# Reading a minibinder's interface with profilin-4

The starting design is a 64-residue minibinder modelled with one strand paired along a strand of its target and a helix resting against a target helix. The target is profilin-4 isoform X2 from Clupeocephala, possibly a single domain of it. Every structure and outcome here is computed, and none is measured.

Target: MDSCPLITDTLTTGKLKAQITHQEAQMFIDAFKYLTIIREQGIFFDEKAFTCVRADRNSIYCKCGDNGLILVKTALFVIVATYNENMYPSVCVEASEKLAEYLREKGK

Starting design: ERIKIEDIIKEGDIYTATFKTEFVQFYIIFDPEGGDEEITEEEIEEELEEAIKVIWAIEREVAQ

This is the structural model for those sequences.
Amino acid sequence: MDSCPLITDTLTTGKLKAQITHQEAQMFIDAFKYLTIIREQGIFFDEKAFTCVRADRNSIYCKCGDNGLILVKTALFVIVATYNENMYPSVCVEASEKLAEYLREKGK
Amino acid sequence: ERIKIEDIIKEGDIYTATFKTEFVQFYIIFDPEGGDEEITEEEIEEELEEAIKVIWAIEREVAQ
């Protein structure tokens, strides 16, 4: 048995998704290994089913209504950014992609 | 300009830095399978801190 109602309780108060679990981090890493599945099924995260808008070996863009989920991969890192209805998605995309470019130029 | 890293969490070989601006929630995940490099915890933390400074600079530029 790998889940508990008490743990679920703490997650359901989550206006603040401040941290991700090891399993969530691994899921984001693995997403780049299974692009066909991600394009078809999207990503479940933060109690939302995000639909994939595009995915390639370096980036995965998803959305759920006015919420967005952006993953950008470098050699050593996966950058994950979420946005809500109060943001322009392009700000999140550009910030994430420019950070990734900075890391790639350093070989990371 | 000071942005506090709210959390760097290590579980197994995966490090995750959690970082929030006024507009965006970021998670920056170190993937140990990304290369053959041995990298110290201090070096991982330094890269994560630098990454956050870069995000801050980029957001200021884009938001103009």

The binder's third strand and the following loop form backbone hydrogen bonds with target T82, V80, V78 and L76. Its helix lies across target V91, A95, L99 and Y102. Each trial mutates the binder and is compared with the baseline, the best design so far.

## F23Y and I29W

What do F23Y in a loop and I29W in the third strand do? They give a much poorer predicted binder. Position 23 still only grazes target M87. Tryptophan gains packing on target V78 and V80 but leaves target I29, while binder Y27 loses target F45. The large ring may crowd this patch.

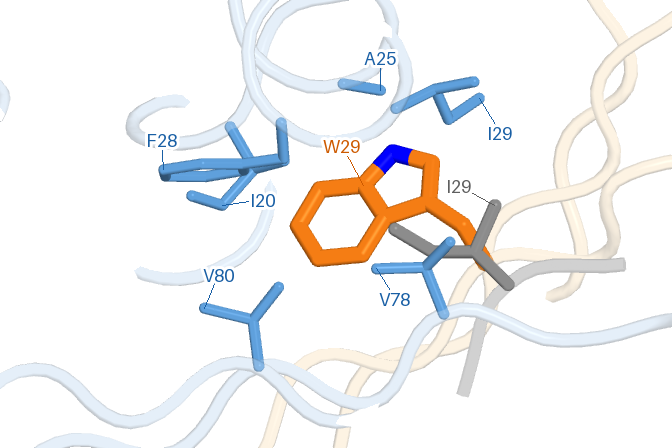
I29W near target I20, F28, I29 and V80, with the old side chain gray, the new orange and target residues blue. The close-ups each come from a single predicted structure, whose polar contacts are dashed; the text counts only contacts that most of the models share.

## F23M and D31P

How do the loop mutations F23M and D31P fare? Predicted binding is reduced. Methionine reaches target V91, but proline has no amide hydrogen to donate, and the backbone bond to target L76 disappears, a plausible cost.

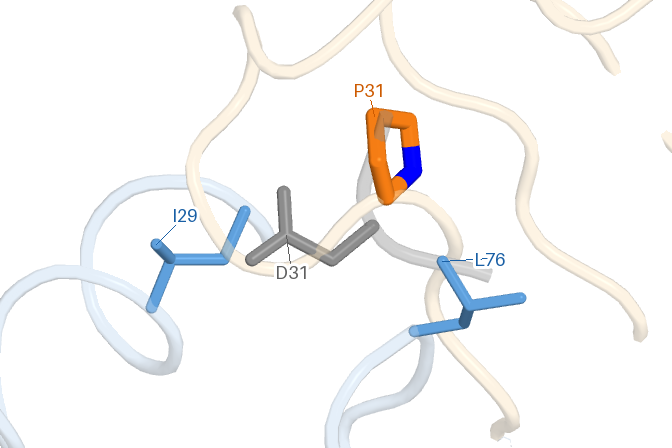
D31P beside target I29 and L76.

## I14S and D31F

What about I14S, in the second strand, with D31F? This is a poorer predicted binder. Phenylalanine keeps the bond to target L76, but small, polar serine gives up isoleucine's packing on target H22, Q26 and I29. The salt bridge from binder E33 to target K33 also breaks.

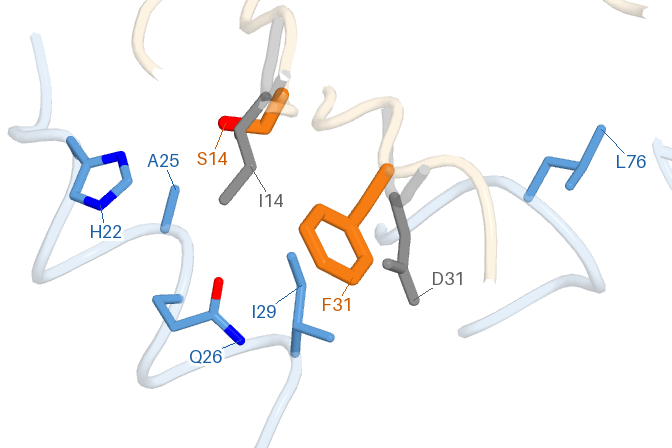
I14S and D31F with target H22, Q26, I29 and L76.

## I14P and K20E

What follows from I14P and K20E, both in the second strand? Predicted binding is reduced. Proline touches target A25 and I29 but misses H22 and Q26, and it generally suits strands poorly. Position 20 stays marginal with either charge.

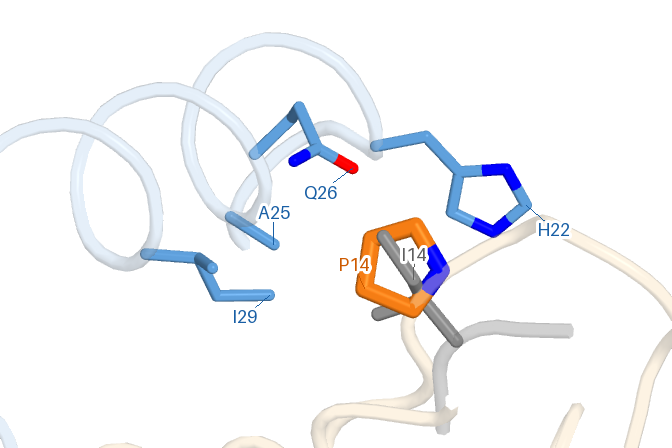
I14P near target H22, A25, Q26 and I29.

## F23V and G35I

How does the design take F23V and G35I in its loops? It becomes a poorer predicted binder. Valine now rests on target M87 and isoleucine on target L76, so these added contacts leave the decline unexplained.

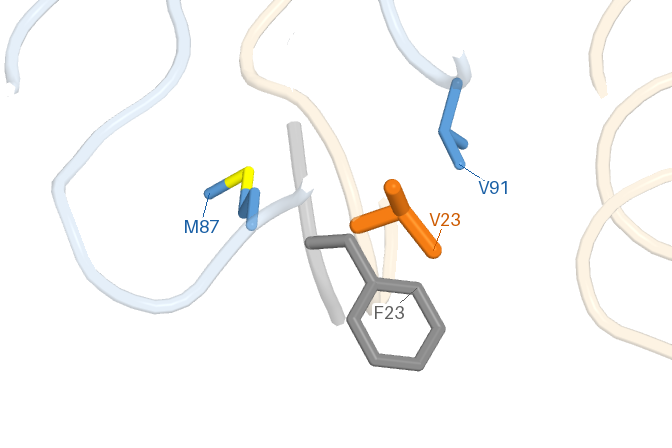
F23V beside target M87 and V91.

## V24G and V62I

What comes of V24G in the third strand and V62I in the helix? Predicted binding is improved, and both mutations enter the baseline. Glycine gives up packing on target A81 and C92, while isoleucine keeps target V91 but loses E94. Elsewhere, binder F23 and I55 reach target A95, and binder I28 meets target L99. Removing a side chain may let its neighbours settle closer, though neither mutation is tested alone.

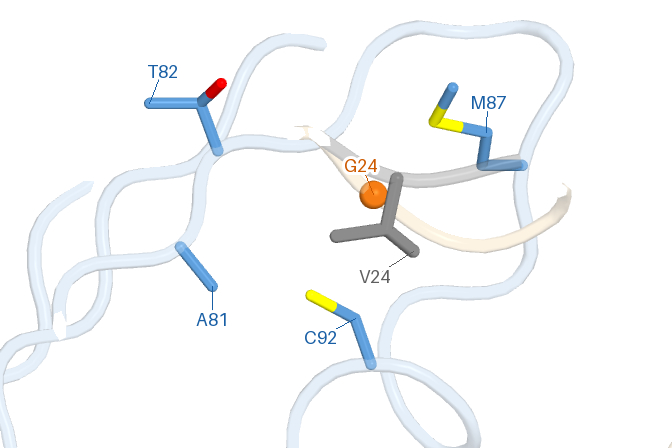
V24G near target A81, T82, M87 and C92.

## F26P and D31F

What happens with F26P, in the third strand, and D31F? Predicted binding is sharply reduced, and the binder shifts position. Proline loses the ring's packing on target I79, A81 and S96 and probably distorts the strand. Position 31 loses its backbone bond to target L76 and the baseline's salt bridge to target K73.

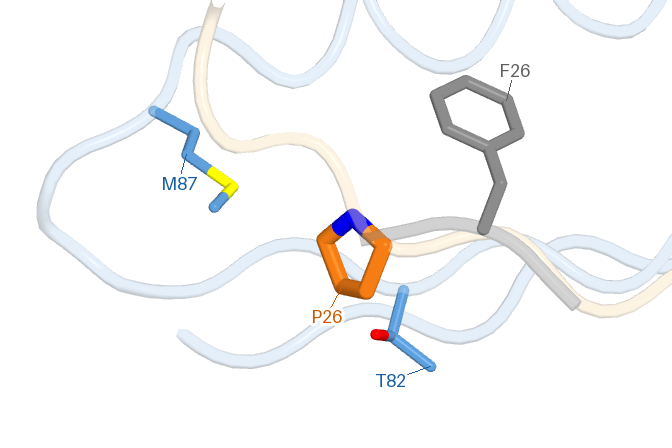
F26P near target T82 and M87, with the old binder overlaid on the new pose.

## I29L and G34E

How do I29L and the loop mutation G34E compare? They make a poorer predicted binder. Leucine trades target I20 for V78 and V80, and glutamate makes no lasting contact. The links from binder D31 to target L76 and binder E33 to target K33 vanish, suggesting that the loop relies on glycine's flexibility.

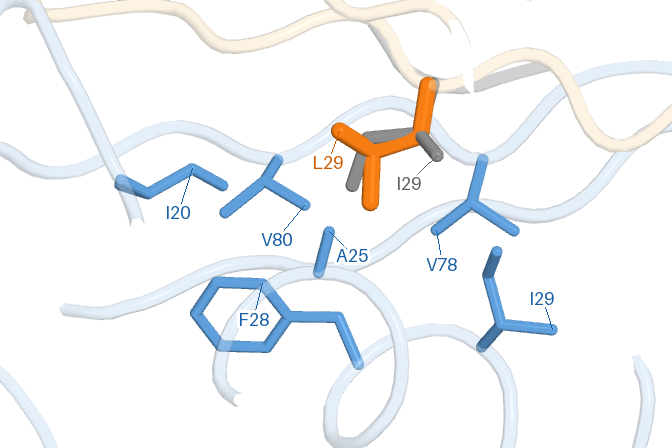
I29L among target I20, F28, V78 and V80.

## E47D and A51F

Where do E47D and A51F, both in the helix, lead? Predicted binding is reduced. The shorter acid pairs with target K108 instead of K106 and leaves F77. Phenylalanine, for all its bulk, still packs only on target L99, and binder L48 also loses target F77.

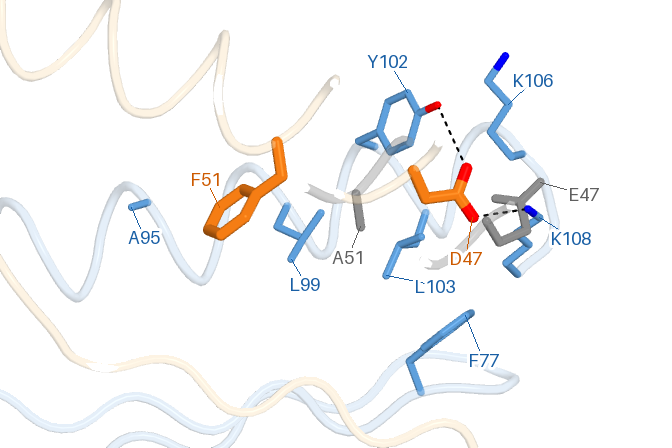
E47D and A51F facing target F77, L99, K106 and K108.

## F23V and Y27E

What is the effect of F23V with Y27E in the third strand? The result is a far poorer predicted binder. Valine keeps target V91 but loses C92 and A95. Glutamate loses tyrosine's contact with target F45 and its hydrogen bond to the target K17 backbone, and its charge probably suits the nonpolar I20 and V80 badly.

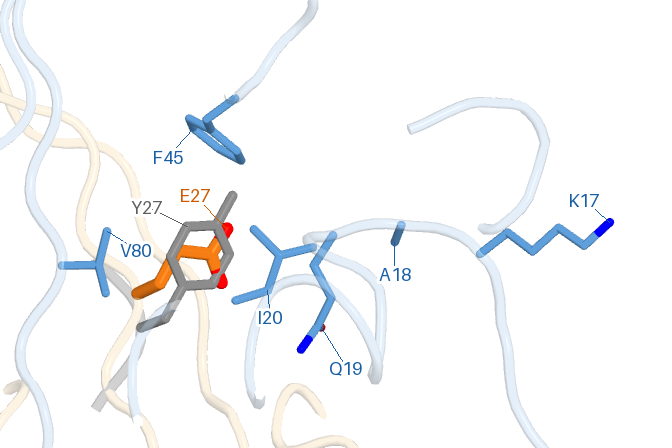
Y27E near target K17, I20, F45 and V80.

## E22K and G35A

And the loop mutations E22K and G35A? Predicted binding is essentially unchanged, so the baseline stays. Before and after, these positions merely brush target M87 and L76 respectively, which may explain why even a charge reversal is tolerated.

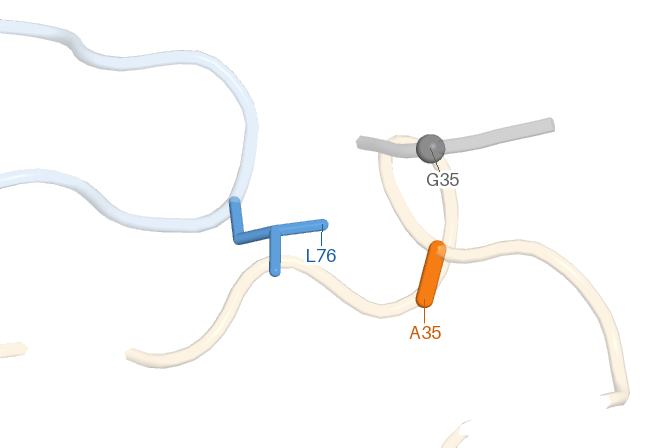
G35A beside target L76.

## P32A and A51I

What do P32A in the loop and A51I in the helix bring? Predicted binding is reduced. Isoleucine adds target F77 and L103 to its contact with L99, but the loop's links to target L76 and K33 break. Proline hardly touches the target, so its role may be to hold the loop's shape.

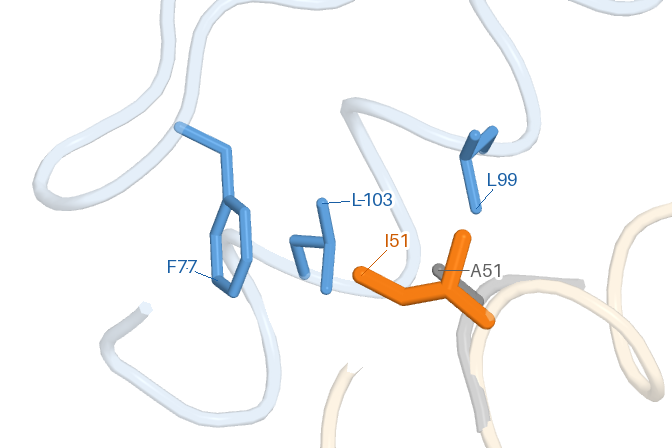
A51I against target F77, L99 and L103.

## I29V and D31E

How do the conservative mutations I29V and D31E fare? They yield a poorer predicted binder. Valine, one carbon shorter, no longer reaches target I20 or F28. Glutamate retains the charge yet loses both the salt bridge to target K73 and the backbone bond to L76. Length appears to matter here.

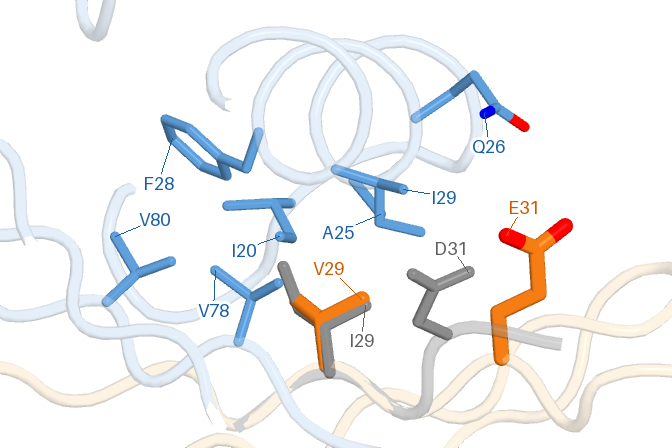
I29V and D31E with target I20, F28, I29 and V78.

## G34W and I55V

What about G34W in the loop with I55V in the helix? Predicted binding is reduced. Tryptophan spreads over target I29, K73 and L76 through V78, but the loop's polar links to target L76 and K33 go, as they do with G34E. Valine also falls short of target A95.

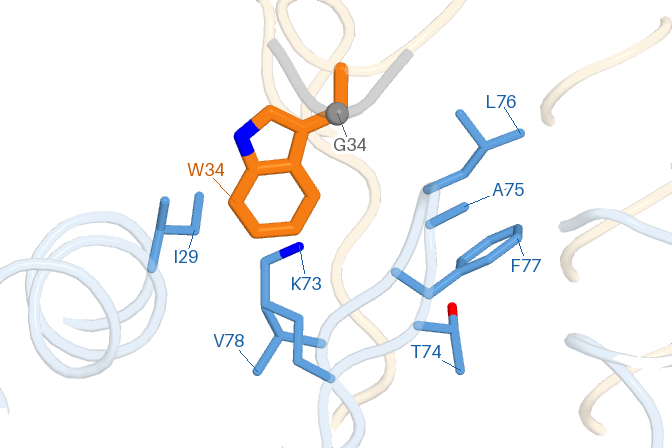
G34W against target I29, K73, L76, F77 and V78.

## I5P and F23I

What do the loop mutations I5P and F23I change? This is a better predicted binder, and both are carried into the baseline. Position 5 has no lasting target contact either way, and isoleucine keeps only target V91, dropping C92 and A95. Binder E50 gains a hydrogen bond to target Y102, but that also appears with E22K and G35A, so the contacts do not settle the cause.

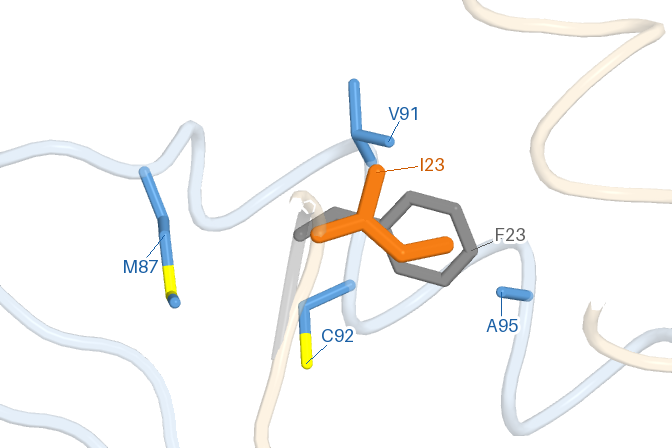
F23I near target M87, V91, C92 and A95.

## R2L and I29L

How does I29L do alongside R2L, at the start of the chain? Predicted binding is reduced. Position 2 stays clear of the target, while leucine at 29 leaves target I20 and I29 for V78 and V80. With G34 intact this time, the result hints that isoleucine's shape fits better.

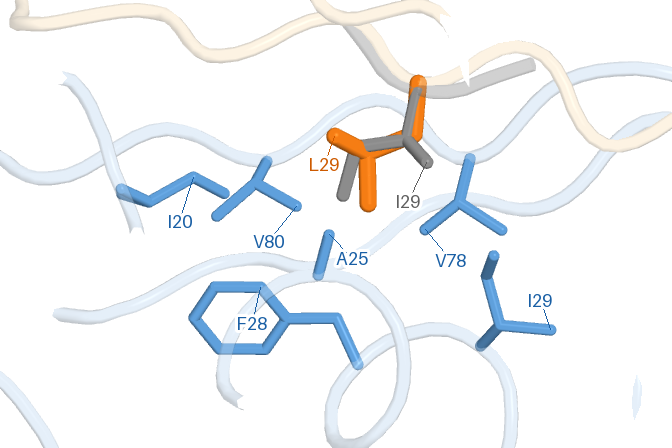
I29L among target I20, I29, V78 and V80.

## T16I and V54K

What follows from T16I in the second strand and V54K in the helix? Predicted binding stays about level, and neither is kept. Isoleucine adds target A25 to I20, and lysine still packs on target L99 and Y102, presumably through its carbon chain. Binder E50, however, loses target Y102.

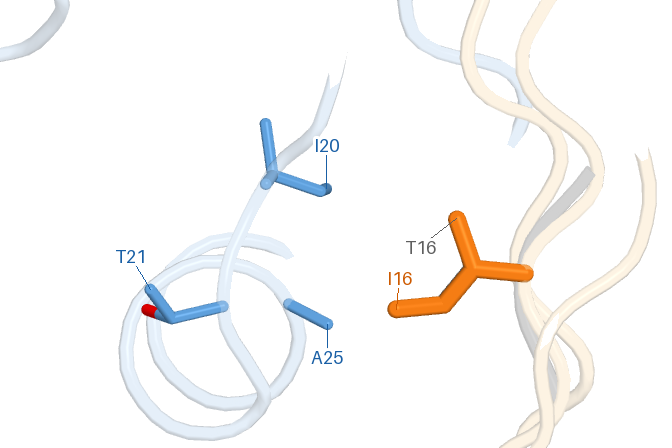
T16I beside target I20, T21 and A25.

## E6I and K20D

And E6I in a loop, with K20D in the second strand? The design is a poorer predicted binder. Position 6 loses a hydrogen bond, made through backbone, with target Q19. Position 20 has no stable target contact, but aspartate is a weak strand former and may unsettle the fold.

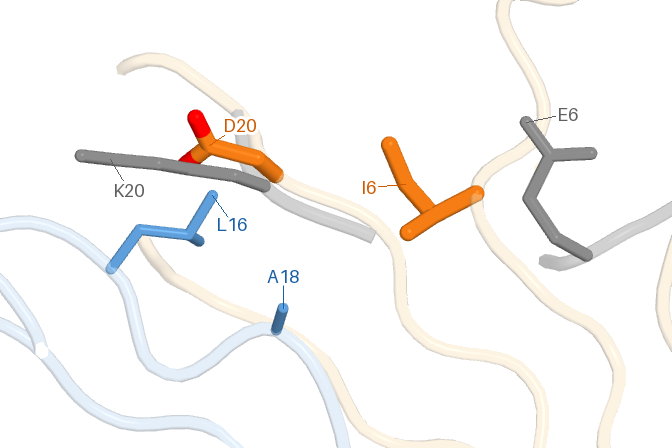
E6I and K20D with target L16 and A18.

## Y27F and F30L

What do Y27F and F30L do in the third strand? Predicted binding is greatly reduced. Phenylalanine keeps tyrosine's packing and adds target Q19, while leucine holds target F77 but loses L76. Binder I28 leaves target L99, and binder E33 leaves target K33. Either the missing hydroxyl or the lost ring at 30 could be responsible.

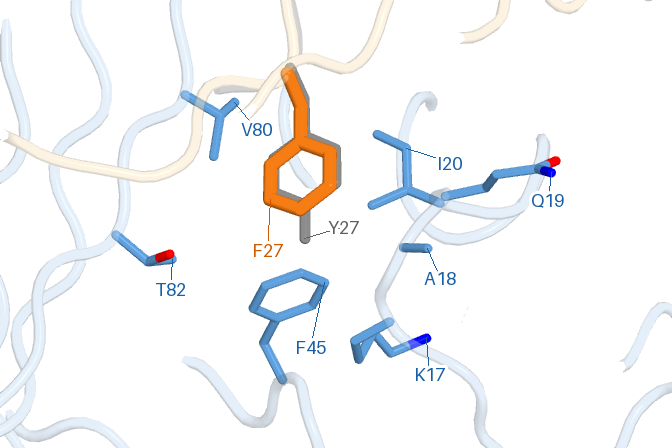
Y27F near target Q19, I20, F45 and V80.

## What the target wants

The best design carries I5P, F23I, V24G and V62I. It is a far better predicted binder than the start, with a confidently modelled interface.

Final design: ERIKPEDIIKEGDIYTATFKTEIGQFYIIFDPEGGDEEITEEEIEEELEEAIKVIWAIEREIAQ

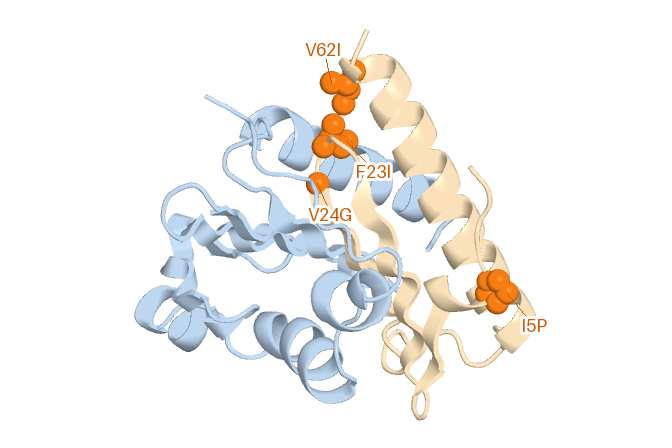
The final complex, target pale blue and binder pale orange, with side chains changed from the start as orange spheres.

The predictions favor an intact paired strand with aromatic side chains at binder 26, 27 and 30, facing target A81, F45 and F77 respectively, and tyrosine in particular at 27. They favor isoleucine at binder 29, against target I20 and F28, and at binder 14, against target H22 and Q26. The loop fares best with D31, P32, E33 and G34, which together preserve the links to target K73, L76 and K33.

On the binder's helix, the favored pattern is glutamate at 47 for target K106, alanine at 51, and isoleucines at 55, 58 and 62 along the target surface from L99 to V91. Nearby, isoleucine at 23 and glycine at 24 belong to the improving pairs.

Since mutations come in pairs, each preference is an inference. The predictions argue against proline in the strands, charge at binder 27, and bulky additions that gain contacts while breaking the loop's polar links.